User: What surface of the target does this minibinder cover?

Reply: Its two helices lie across a patch of strands and loops on an actinomycete dUTP diphosphatase, where greasy side chains mingle with polar groups and exposed backbone. The structures and binding effects described here, however believable, are computed rather than measured.

User: Here is the target: MALGTYRARPAAPSALPYVGNPPTRAHAGDAGLDLTANENTVIPSKGWRLVPTGTKTAIPEGQAGLVCPRSGLAAKHGITVLNAPGIIDAGFRGDIGVVLINHGAKPFEIQAGDRIAQLVVVPFTPLTPVGRPLDTTDRGDGGFGSTGKN

And the starting binder: GRELTPAEQRELERREAEFNREYWRAYAKIQKEYQKAYRAFMKEGRKNGDDYLTVQRKTMRAMQPEMNAFFEKFHKLLDEIEAYANR

The two are predicted to dock like this:
Amino acid sequence: MALGTYRARPAAPSALPYVGNPPTRAHAGDAGLDLTANENTVIPSKGWRLVPTGTKTAIPEGQAGLVCPRSGLAAKHGITVLNAPGIIDAGFRGDIGVVLINHGAKPFEIQAGDRIAQLVVVPFTPLTPVGRPLDTTDRGDGGFGSTGKN
Amino acid sequence: GRELTPAEQRELERREAEFNREYWRAYAKIQKEYQKAYRAFMKEGRKNGDDYLTVQRKTMRAMQPEMNAFFEKFHKLLDEIEAYANR
């Protein structure tokens, strides 16, 4: 099957069309758009739940949406996104659902309107994978970072 | 709470470190299996007209036994660590 009809991408639009609950940016310059819960629910301790957001989007061609956890939920409550990053393709028009997992010891209550995840929209380059020997680099197989060997 | 001796604190930290390593290794396997199941149900769902939430619910249902075993195992290990800390 041939790849899509586009070979080059025009400049990304500044707008993200949506239907339903608006994805919002909490601070100017943030990469992520908050996704909110569309229902009340409780995520049991050491349990999981699918939480619909009530948000549908039209990701532009050449871009992908990434459904990512909110750091505050992870750090403070042990709540993360099981399917992170969830890839939303440009052709997807369905309601975005977030599978939340509770690693914590206490049930976590969610109210409709609570921010439960974030959507990050990024451009990508549709490279064709080819099987070839890799060239060498200064980094080689030693990609543990410059600051530590732990 | 009760004060732990320095030796007891070191042992607790060792148990916590081992738990954390095994927990996140097992969780990474769960995430991988979830994505594999999700792709299968998404492919099926495109043929059946399933919406995104239905695909997610089917995936969660299929993954439920593995998730139950994961939570049960690590809940038990966490209880053992807590019992040691409260000795």
């Amino acid at each position: 099957m041939a790849l899509g009809t586009y070979r080059a991408r025009p400049a990304a639009p500044s707008a993200l069309p949506y239907v339903g609950n608006p994805p919002t940016r909490a601070h100017a310059g943030d990469a992520g758009l908050d996704l909110t819960a569309n229902e009340n629910t409780v995520i049991p301790s050491k349990g999981w739940r699918l939480v619909p957001t009530g948000t549908k989007t039209a990701i532009p061609e050449g871009q992908a949406g990434l459904v990512c956890p909110r750091s505050g939920l992870a750090a403070k409550h042990g709540i993360t996104v099981l399917n992170a990053p969830g890839i939303i393709d440009a052709g997807f028009r369905g309601d975005i659902g977030v599978v939340l997992i509770n690693h914590g010891a206490k049930p976590f209550e969610i109210q409709a309107g609570d921010r439960i995840a974030q959507l990050v929209v990024v451009p990508f380059t549709p490279l064709t994978p080819v099987g070839r020997p890799l060239d060498t680099t200064d980094r080689g197989d030693g990609g543990f970072g410059s600051t530590g060997k732990n | 709470g009760r004060e732990l001796t320095p030796a007891e604190q070191r042992e607790l930290e060792r148990r916590e470190a081992e738990f954390n390593r095994e927990y996140w290794r097992a969780y990474a396997k769960i995430q991988k299996e979830y994505q594999k199941a999700y792709r299968a149900f998404m492919k099926e769902g495109r043929k059946n007209g399933d919406d995104y939430l239905t695909v997610q619910r089917k995936t969660m249902r299929a993954m439920q036994p593995e998730m139950n075993a994961f939570f049960e195992k690590f809940h038990k290990l966490l209880d053992e660590i807590e019992a040691y800390a409260n000795r």

In the first round, binder Tyr34 lies against target Trp48, Leu82 and Asn83, and binder Leu53 against target Leu50, Pro52 and Asp95. Tyr34 to Arg with Leu53 to Val: good idea or bad idea for binding?

Reply: Bad idea; predicted binding drops. The variant has no reliable placement on the target. A charge beside greasy residues or valine's shorter reach could be responsible. The starting design remains the parent sequence, the best so far, on which each round builds.

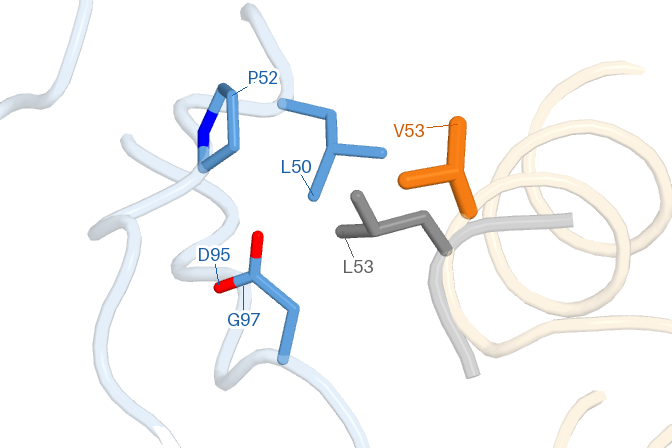
Leu53 to Val, overlaid on the earlier pose near target Leu50, Pro52 and Asp95, with the old side chain gray, the new one orange and target residues blue. Only one of the repeated predictions is pictured each time, with dashes for its possible hydrogen bonds; the description keeps to bonds found in a majority of the models.

User: Binder Trp24 touches target His103, and Tyr34 sits as before. Give a verdict on Trp24 to Phe with Tyr34 to Ile: tighter, looser, or same binding?

Reply: Looser, by prediction, with an uncertain pose. Both side chains shrink, so they may cover less of the target.

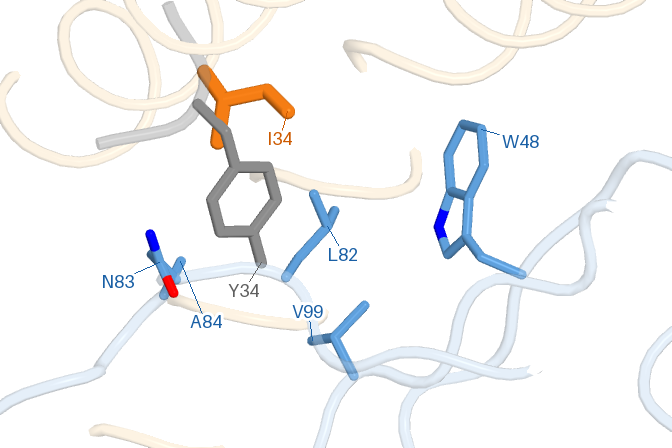
Tyr34 to Ile near target Trp48, Leu82 and Asn83.

User: Binder Tyr27 meets target Leu82, Ile101 and His103; Tyr52 meets target Phe92 and Ile96; Gln56 meets target Leu50. Is Tyr27 to Phe, Tyr52 to Lys and Gln56 to Ala an upgrade?

Reply: No, a predicted downgrade, and the binder's position is unresolved. Lysine seems poorly suited to greasy neighbours, though the other mutations also remove polar groups.

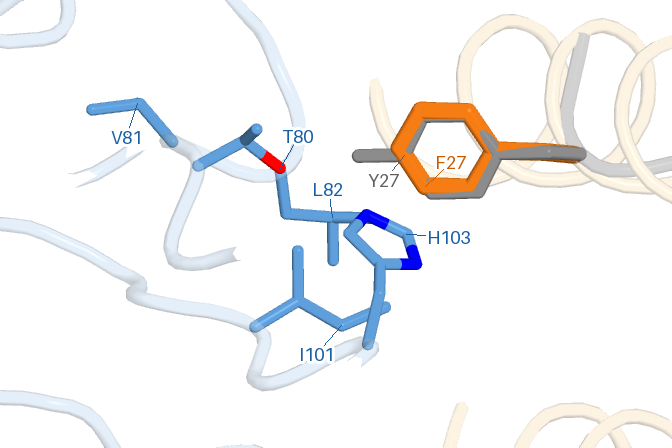
Tyr27 to Phe near target Leu82, Ile101 and His103.

User: Binder Phe71 rests on target Lys46, Gly47 and Ile101, Leu78 grazes target Lys46, and Arg87 has no lasting contact. Is this binder improved by Phe71 to Tyr, Leu78 to Asn and Arg87 to Gln?

Reply: It appears so in the predictions, and this becomes the parent sequence. Tyr71 keeps target Lys46 and Gly47 but trades Ile101 for Trp48, while Asn78 and Gln87 make no lasting contact. Binder Gln35 gains a hydrogen bond to the backbone of target Pro85. Tyrosine may suit this partly polar edge, but the three mutations share the credit.

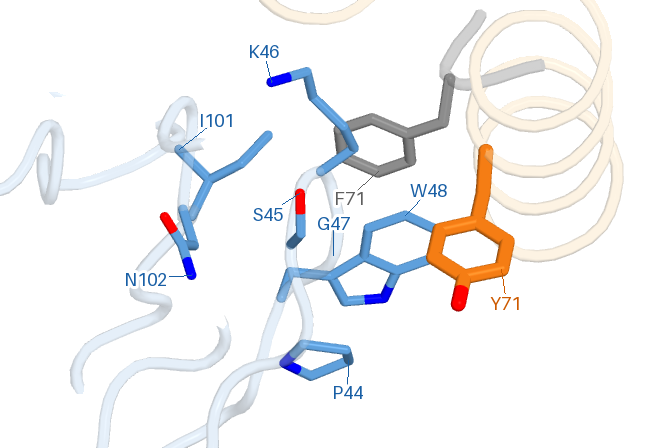
Phe71 to Tyr near target Lys46, Gly47, Trp48 and Ile101.

User: Binder Arg46 forms a salt bridge with target Asp89, and Met67 touches target Trp48 and Leu82. Arg46 to Leu with Met67 to Ile: good idea or bad idea?

Reply: Bad idea; predicted binding drops sharply, leaving no trustworthy pose. Leucine cannot pair with a charge, and branched isoleucine may fit less easily than flexible methionine.

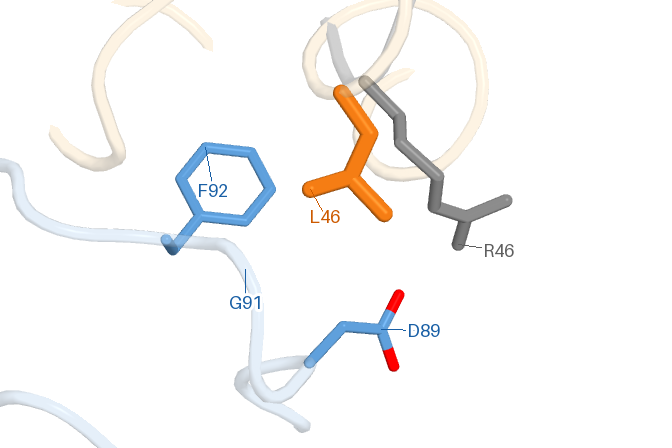
Arg46 to Leu near target Asp89 and Phe92.

User: Binder Gln31 hydrogen-bonds to the backbone of target Leu82. Gln56 touches target Leu50 and bonds to the backbone of Gly97. Your verdict on Gln31 to Lys with Gln56 to Asn?

Reply: Tighter, as modelled, so both join the parent sequence. Lys31 bonds to the backbone of target Leu82 and Ala84. Asn56 nestles against target Leu50 and Val99 and bonds to Asn83. Lysine's amine suits exposed carbonyls, and the shorter amide may fit more snugly, though their contributions can't be separated.

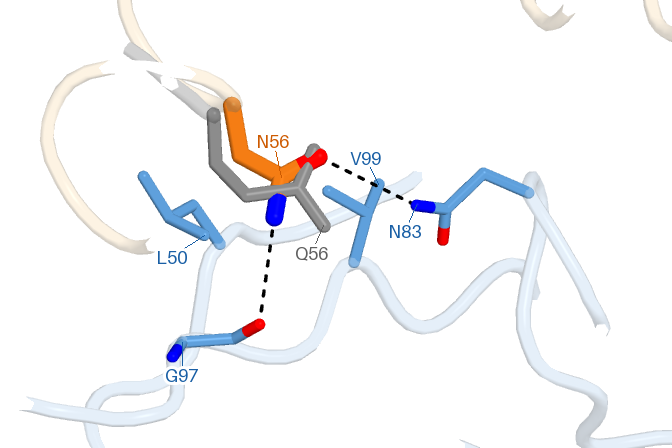
Gln56 to Asn near target Leu50, Asn83, Gly97 and Val99.

User: Binder Tyr23 lies against target Lys46 and His103, hydrogen-bonding to the latter, and Met42 touches target Phe92. Is Tyr23 to Glu with Met42 to Leu an upgrade?

Reply: No, a large predicted downgrade, without a dependable pose. Glutamate might attract the lysine, but it gives up the ring that probably supports both contacts. Leu42 may also contribute.

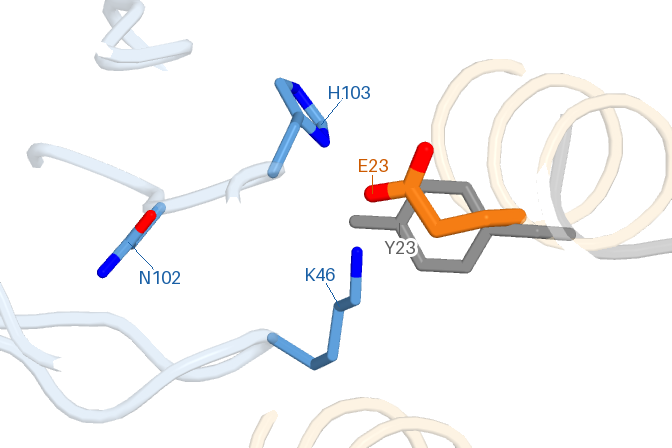
Tyr23 to Glu, overlaid on the earlier pose near target Lys46 and His103.

User: Binder Tyr52 now touches target Ile88 and Ile96, and Phe74 touches target Lys46. Is the binder improved by Tyr52 to Phe with Phe74 to Gln?

Reply: It appears not; predicted binding worsens greatly. Phe52 keeps both isoleucines and adds target Phe92, but Gln74 loses its hold, and binder Leu53 loses a backbone hydrogen bond to target Asp95. Removing the ring beside the lysine's hydrocarbon stem is one plausible cost.

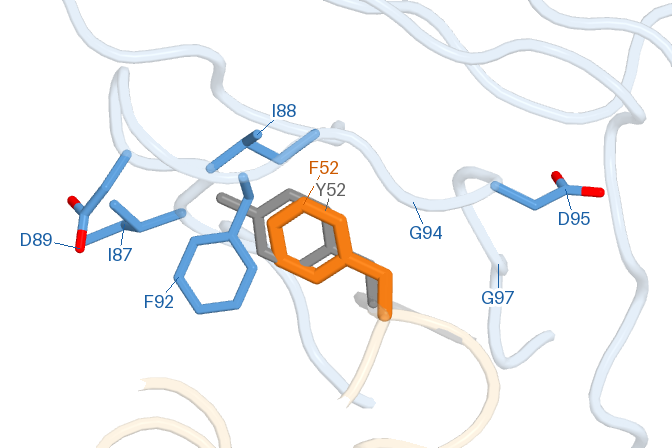
Tyr52 to Phe near target Ile88, Phe92 and Asp95.

User: Binder Leu53 has that backbone bond and touches target Leu50, Pro52, Asp95 and Gly97. Tyr52 and Met67 sit as before. Tyr52 to Arg, Leu53 to Glu and Met67 to Ile: good idea or bad?

Reply: Bad idea; computed binding falls steeply and the placement is unclear. Burying charges on a largely greasy surface is probably costly, especially glutamate near target Asp95.

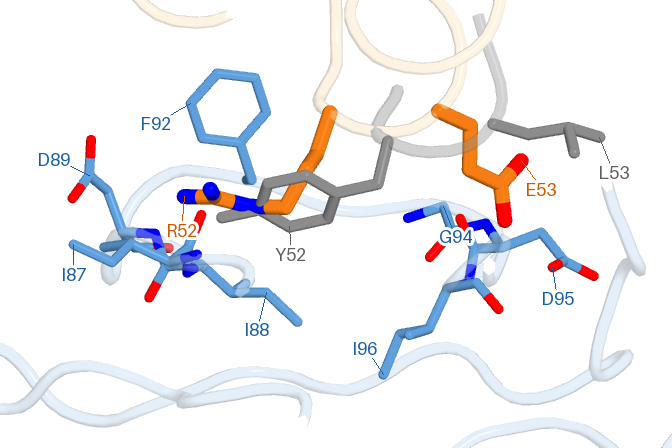
Tyr52 to Arg and Leu53 to Glu, overlaid on the earlier pose near target Ile88, Asp95 and Ile96.

User: Binder Lys31 bonds to the backbone of target Leu82 and Ala84, while Phe70 just brushes target Lys46. Lys31 to Arg with Phe70 to Tyr: tighter, looser, or the same?

Reply: Much looser, by prediction. Arg31 keeps only the Ala84 bond, Tyr70 makes only glancing contacts, and binder Phe74 and Asn78 lose target Lys46 and Ala105 respectively. The bulkier groups may nudge the helices out of position.

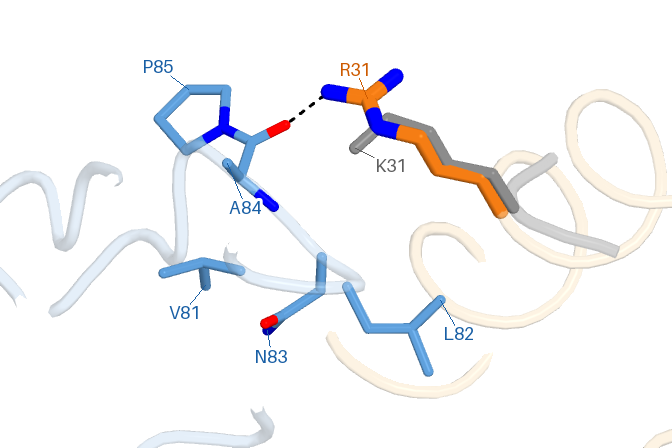
Lys31 to Arg near target Leu82 and Ala84.

User: Binder Tyr71 spans target Pro44, Lys46, Gly47 and Trp48, and Tyr23 still meets target Lys46 and His103. Is Tyr23 to Asn with Tyr71 to Glu an upgrade?

Reply: No, a severe predicted downgrade, with no credible pose. Smaller polar side chains probably cannot replace the broad surfaces of these rings.

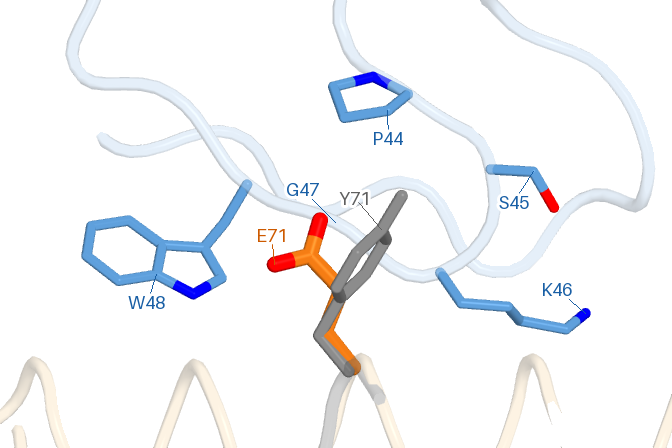
Tyr71 to Glu near target Pro44, Lys46, Gly47 and Trp48.

User: Binder Asn78 now touches target Lys46 and Ala105 and bonds to the alanine's backbone. With Tyr71 placed as before, is the binder improved by Tyr71 to Phe and Asn78 to Leu?

Reply: It appears not; predicted binding worsens on restoring these starting residues. Phe71 trades target Pro44 for Ile101, and Leu78, whose side chain cannot hydrogen-bond, only skims target Lys46. This suggests that the polar pair helps, without showing which member matters more.

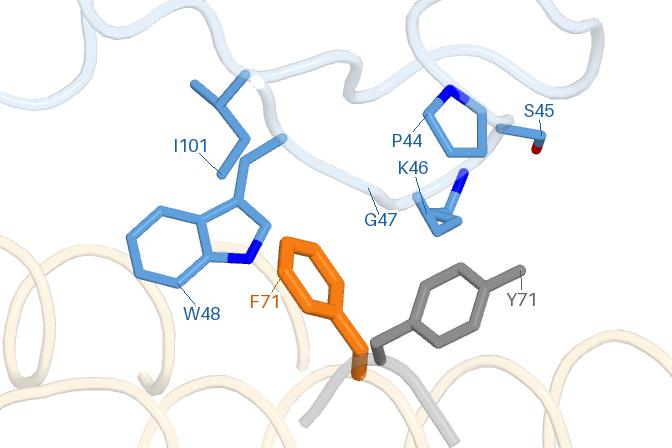
Tyr71 to Phe near target Pro44, Lys46, Trp48 and Ile101.

User: Binder Tyr34 touches target Leu82 and Asn83, and Asn78 holds target Ala105. Tyr34 to Phe with Asn78 to Ser: good idea or bad?

Reply: Bad idea; expected binding drops a long way. Phe34 keeps its neighbours and adds target Val99, but Ser78 loses steady contact, perhaps being too short. Binder Gln35 and Tyr38 also lose bonds to the backbone of target Asn83 and Ile87.

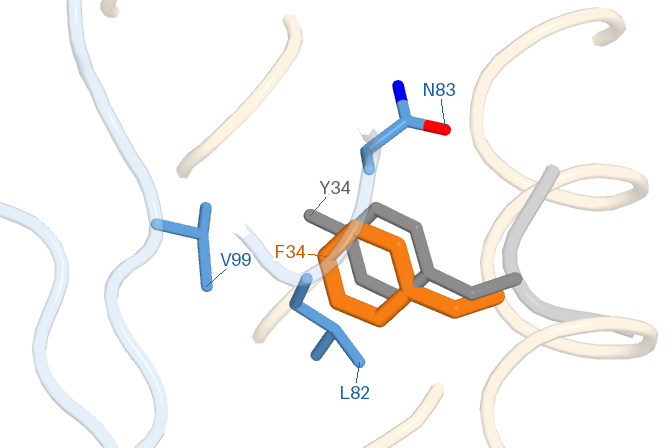
Tyr34 to Phe near target Leu82, Asn83 and Val99.

User: Binder Tyr23 hydrogen-bonds to target His103, and Arg57 leans on target Leu50. What is the verdict on Tyr23 to Phe with Arg57 to Lys?

Reply: Far looser, as computed, and the pose is doubtful. Phenylalanine keeps the ring but lacks the hydroxyl, so position 23 may need both, although Lys57 clouds that inference.

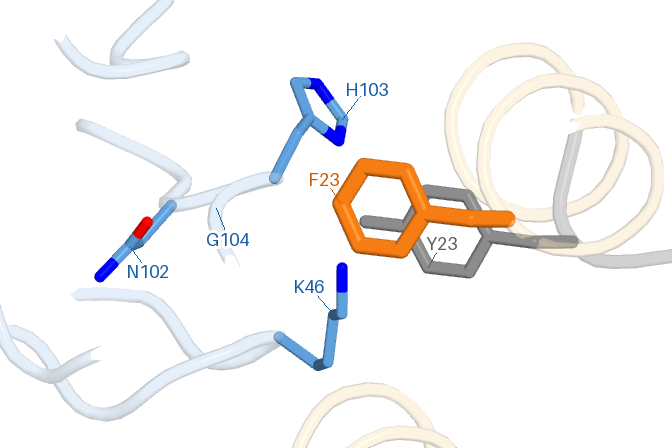
Tyr23 to Phe, overlaid on the earlier pose near target Lys46 and His103.

User: Binder Tyr27 covers target Leu82, Ile101 and His103, and Met60 covers target Leu50 and Val99. Is Tyr27 to Ser with Met60 to Phe an upgrade?

Reply: No, a major predicted downgrade, with no settled placement. Serine likely leaves a gap, while rigid phenylalanine may crowd a spot that methionine can bend into.

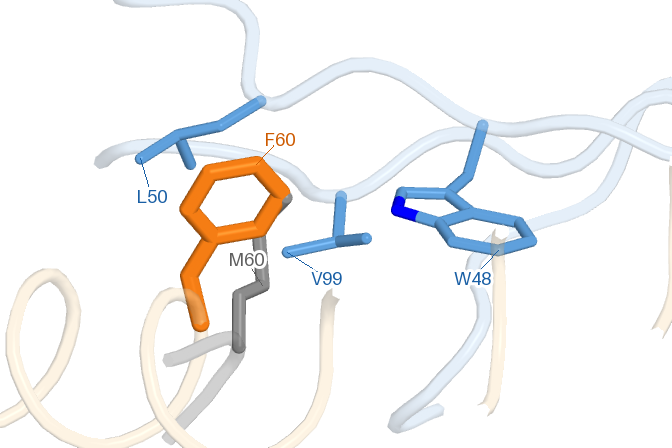
Met60 to Phe, overlaid on the earlier pose near target Trp48, Leu50 and Val99.

User: Binder Tyr23 meets target Lys46 and His103, Tyr52 meets target Ile88 and Ile96, and Asn78 meets target Lys46 and Ala105. Is the binder improved by Tyr23 to Asp, Tyr52 to Ala and Asn78 to Ser?

Reply: It appears not; predicted binding is far worse and the pose unreliable. All three side chains shrink, probably weakening widely separated footholds at once.

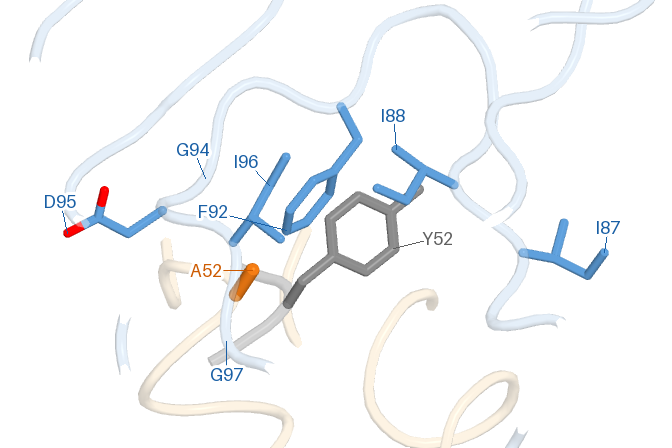
Tyr52 to Ala near target Ile88, Phe92 and Ile96.

User: Binder His75 bonds to the backbone of target Ser45, and Tyr52 lies against those same isoleucines. Tyr52 to Trp with His75 to Gln: good idea or bad?

Reply: Bad idea; modelled binding drops heavily. Trp52 keeps both isoleucines, adds target Gly97 and bonds to the backbone of Ile87. But Gln75 loses the Ser45 bond, and binder Gln35 leaves target Asn83. The larger ring may shift the binder, or the histidine may be missed.

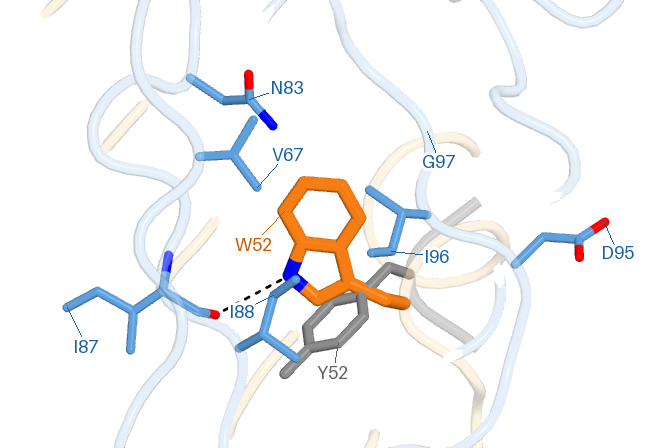
Tyr52 to Trp near target Ile87, Ile88, Ile96 and Gly97.

User: Binder Tyr52 touches target Ile88 and Ile96, and Phe74 touches target Lys46. Tyr52 to Ile with Phe74 to Tyr: tighter, looser, or the same?

Reply: Much tighter, by prediction, and both are kept. Ile52 sits against target Ile88 and Phe92, and its backbone hydrogen-bonds to that of Asp95. Tyr74 stays on target Lys46. Binder Met42 gains target Ile88 and Asp89, though Asn56 loses its bond to target Asn83. A compact greasy residue may let the backbones approach, but Tyr74 could share the credit.

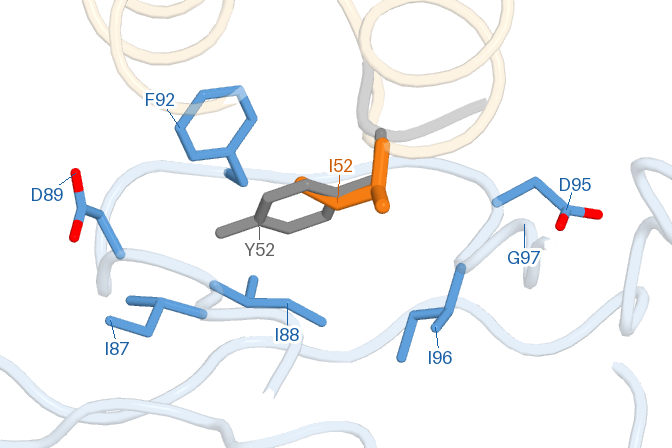
Tyr52 to Ile near target Ile88, Phe92 and Asp95.

User: Which design is best overall?

Reply: That last one, with a confidently modelled interface and much stronger predicted binding than the start. It carries Lys31, Ile52, Asn56, Tyr71, Tyr74, Asn78 and Gln87.

Its sequence is: GRELTPAEQRELERREAEFNREYWRAYAKIKKEYQKAYRAFMKEGRKNGDDILTVNRKTMRAMQPEMNAFYEKYHKLNDEIEAYANQ

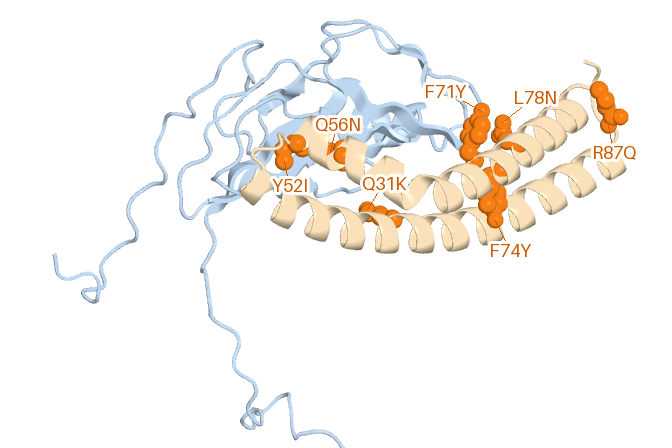
The final complex, with the target pale blue, the binder pale orange and side chains differing from the start as orange spheres.

User: So what does this target want from a binder?

Reply: The predictions favor aromatic rings around target Lys46 and His103, with tyrosines at binder positions 23, 27, 71 and 74 and tryptophan at 24. They favor greasy, nonaromatic side chains at binder 52 against target Ile88 and Phe92, at 53 and 60 over target Leu50, and at 67 on target Trp48.

Polar groups secure the rest. Binder Lys31, Gln35, Tyr38, Asn56, His75 and Asn78 hydrogen-bond to exposed target backbone, and binder Arg46 pairs with target Asp89.

The predictions argue against charges at binder 52 and 53, shrinking the interface tyrosines to small polar residues, and giving up those bonds or the salt bridge. Even removing the hydroxyl at 23, 27, 34 or 71 accompanies weaker computed binding. Since every round combines mutations, each single-position preference remains an inference.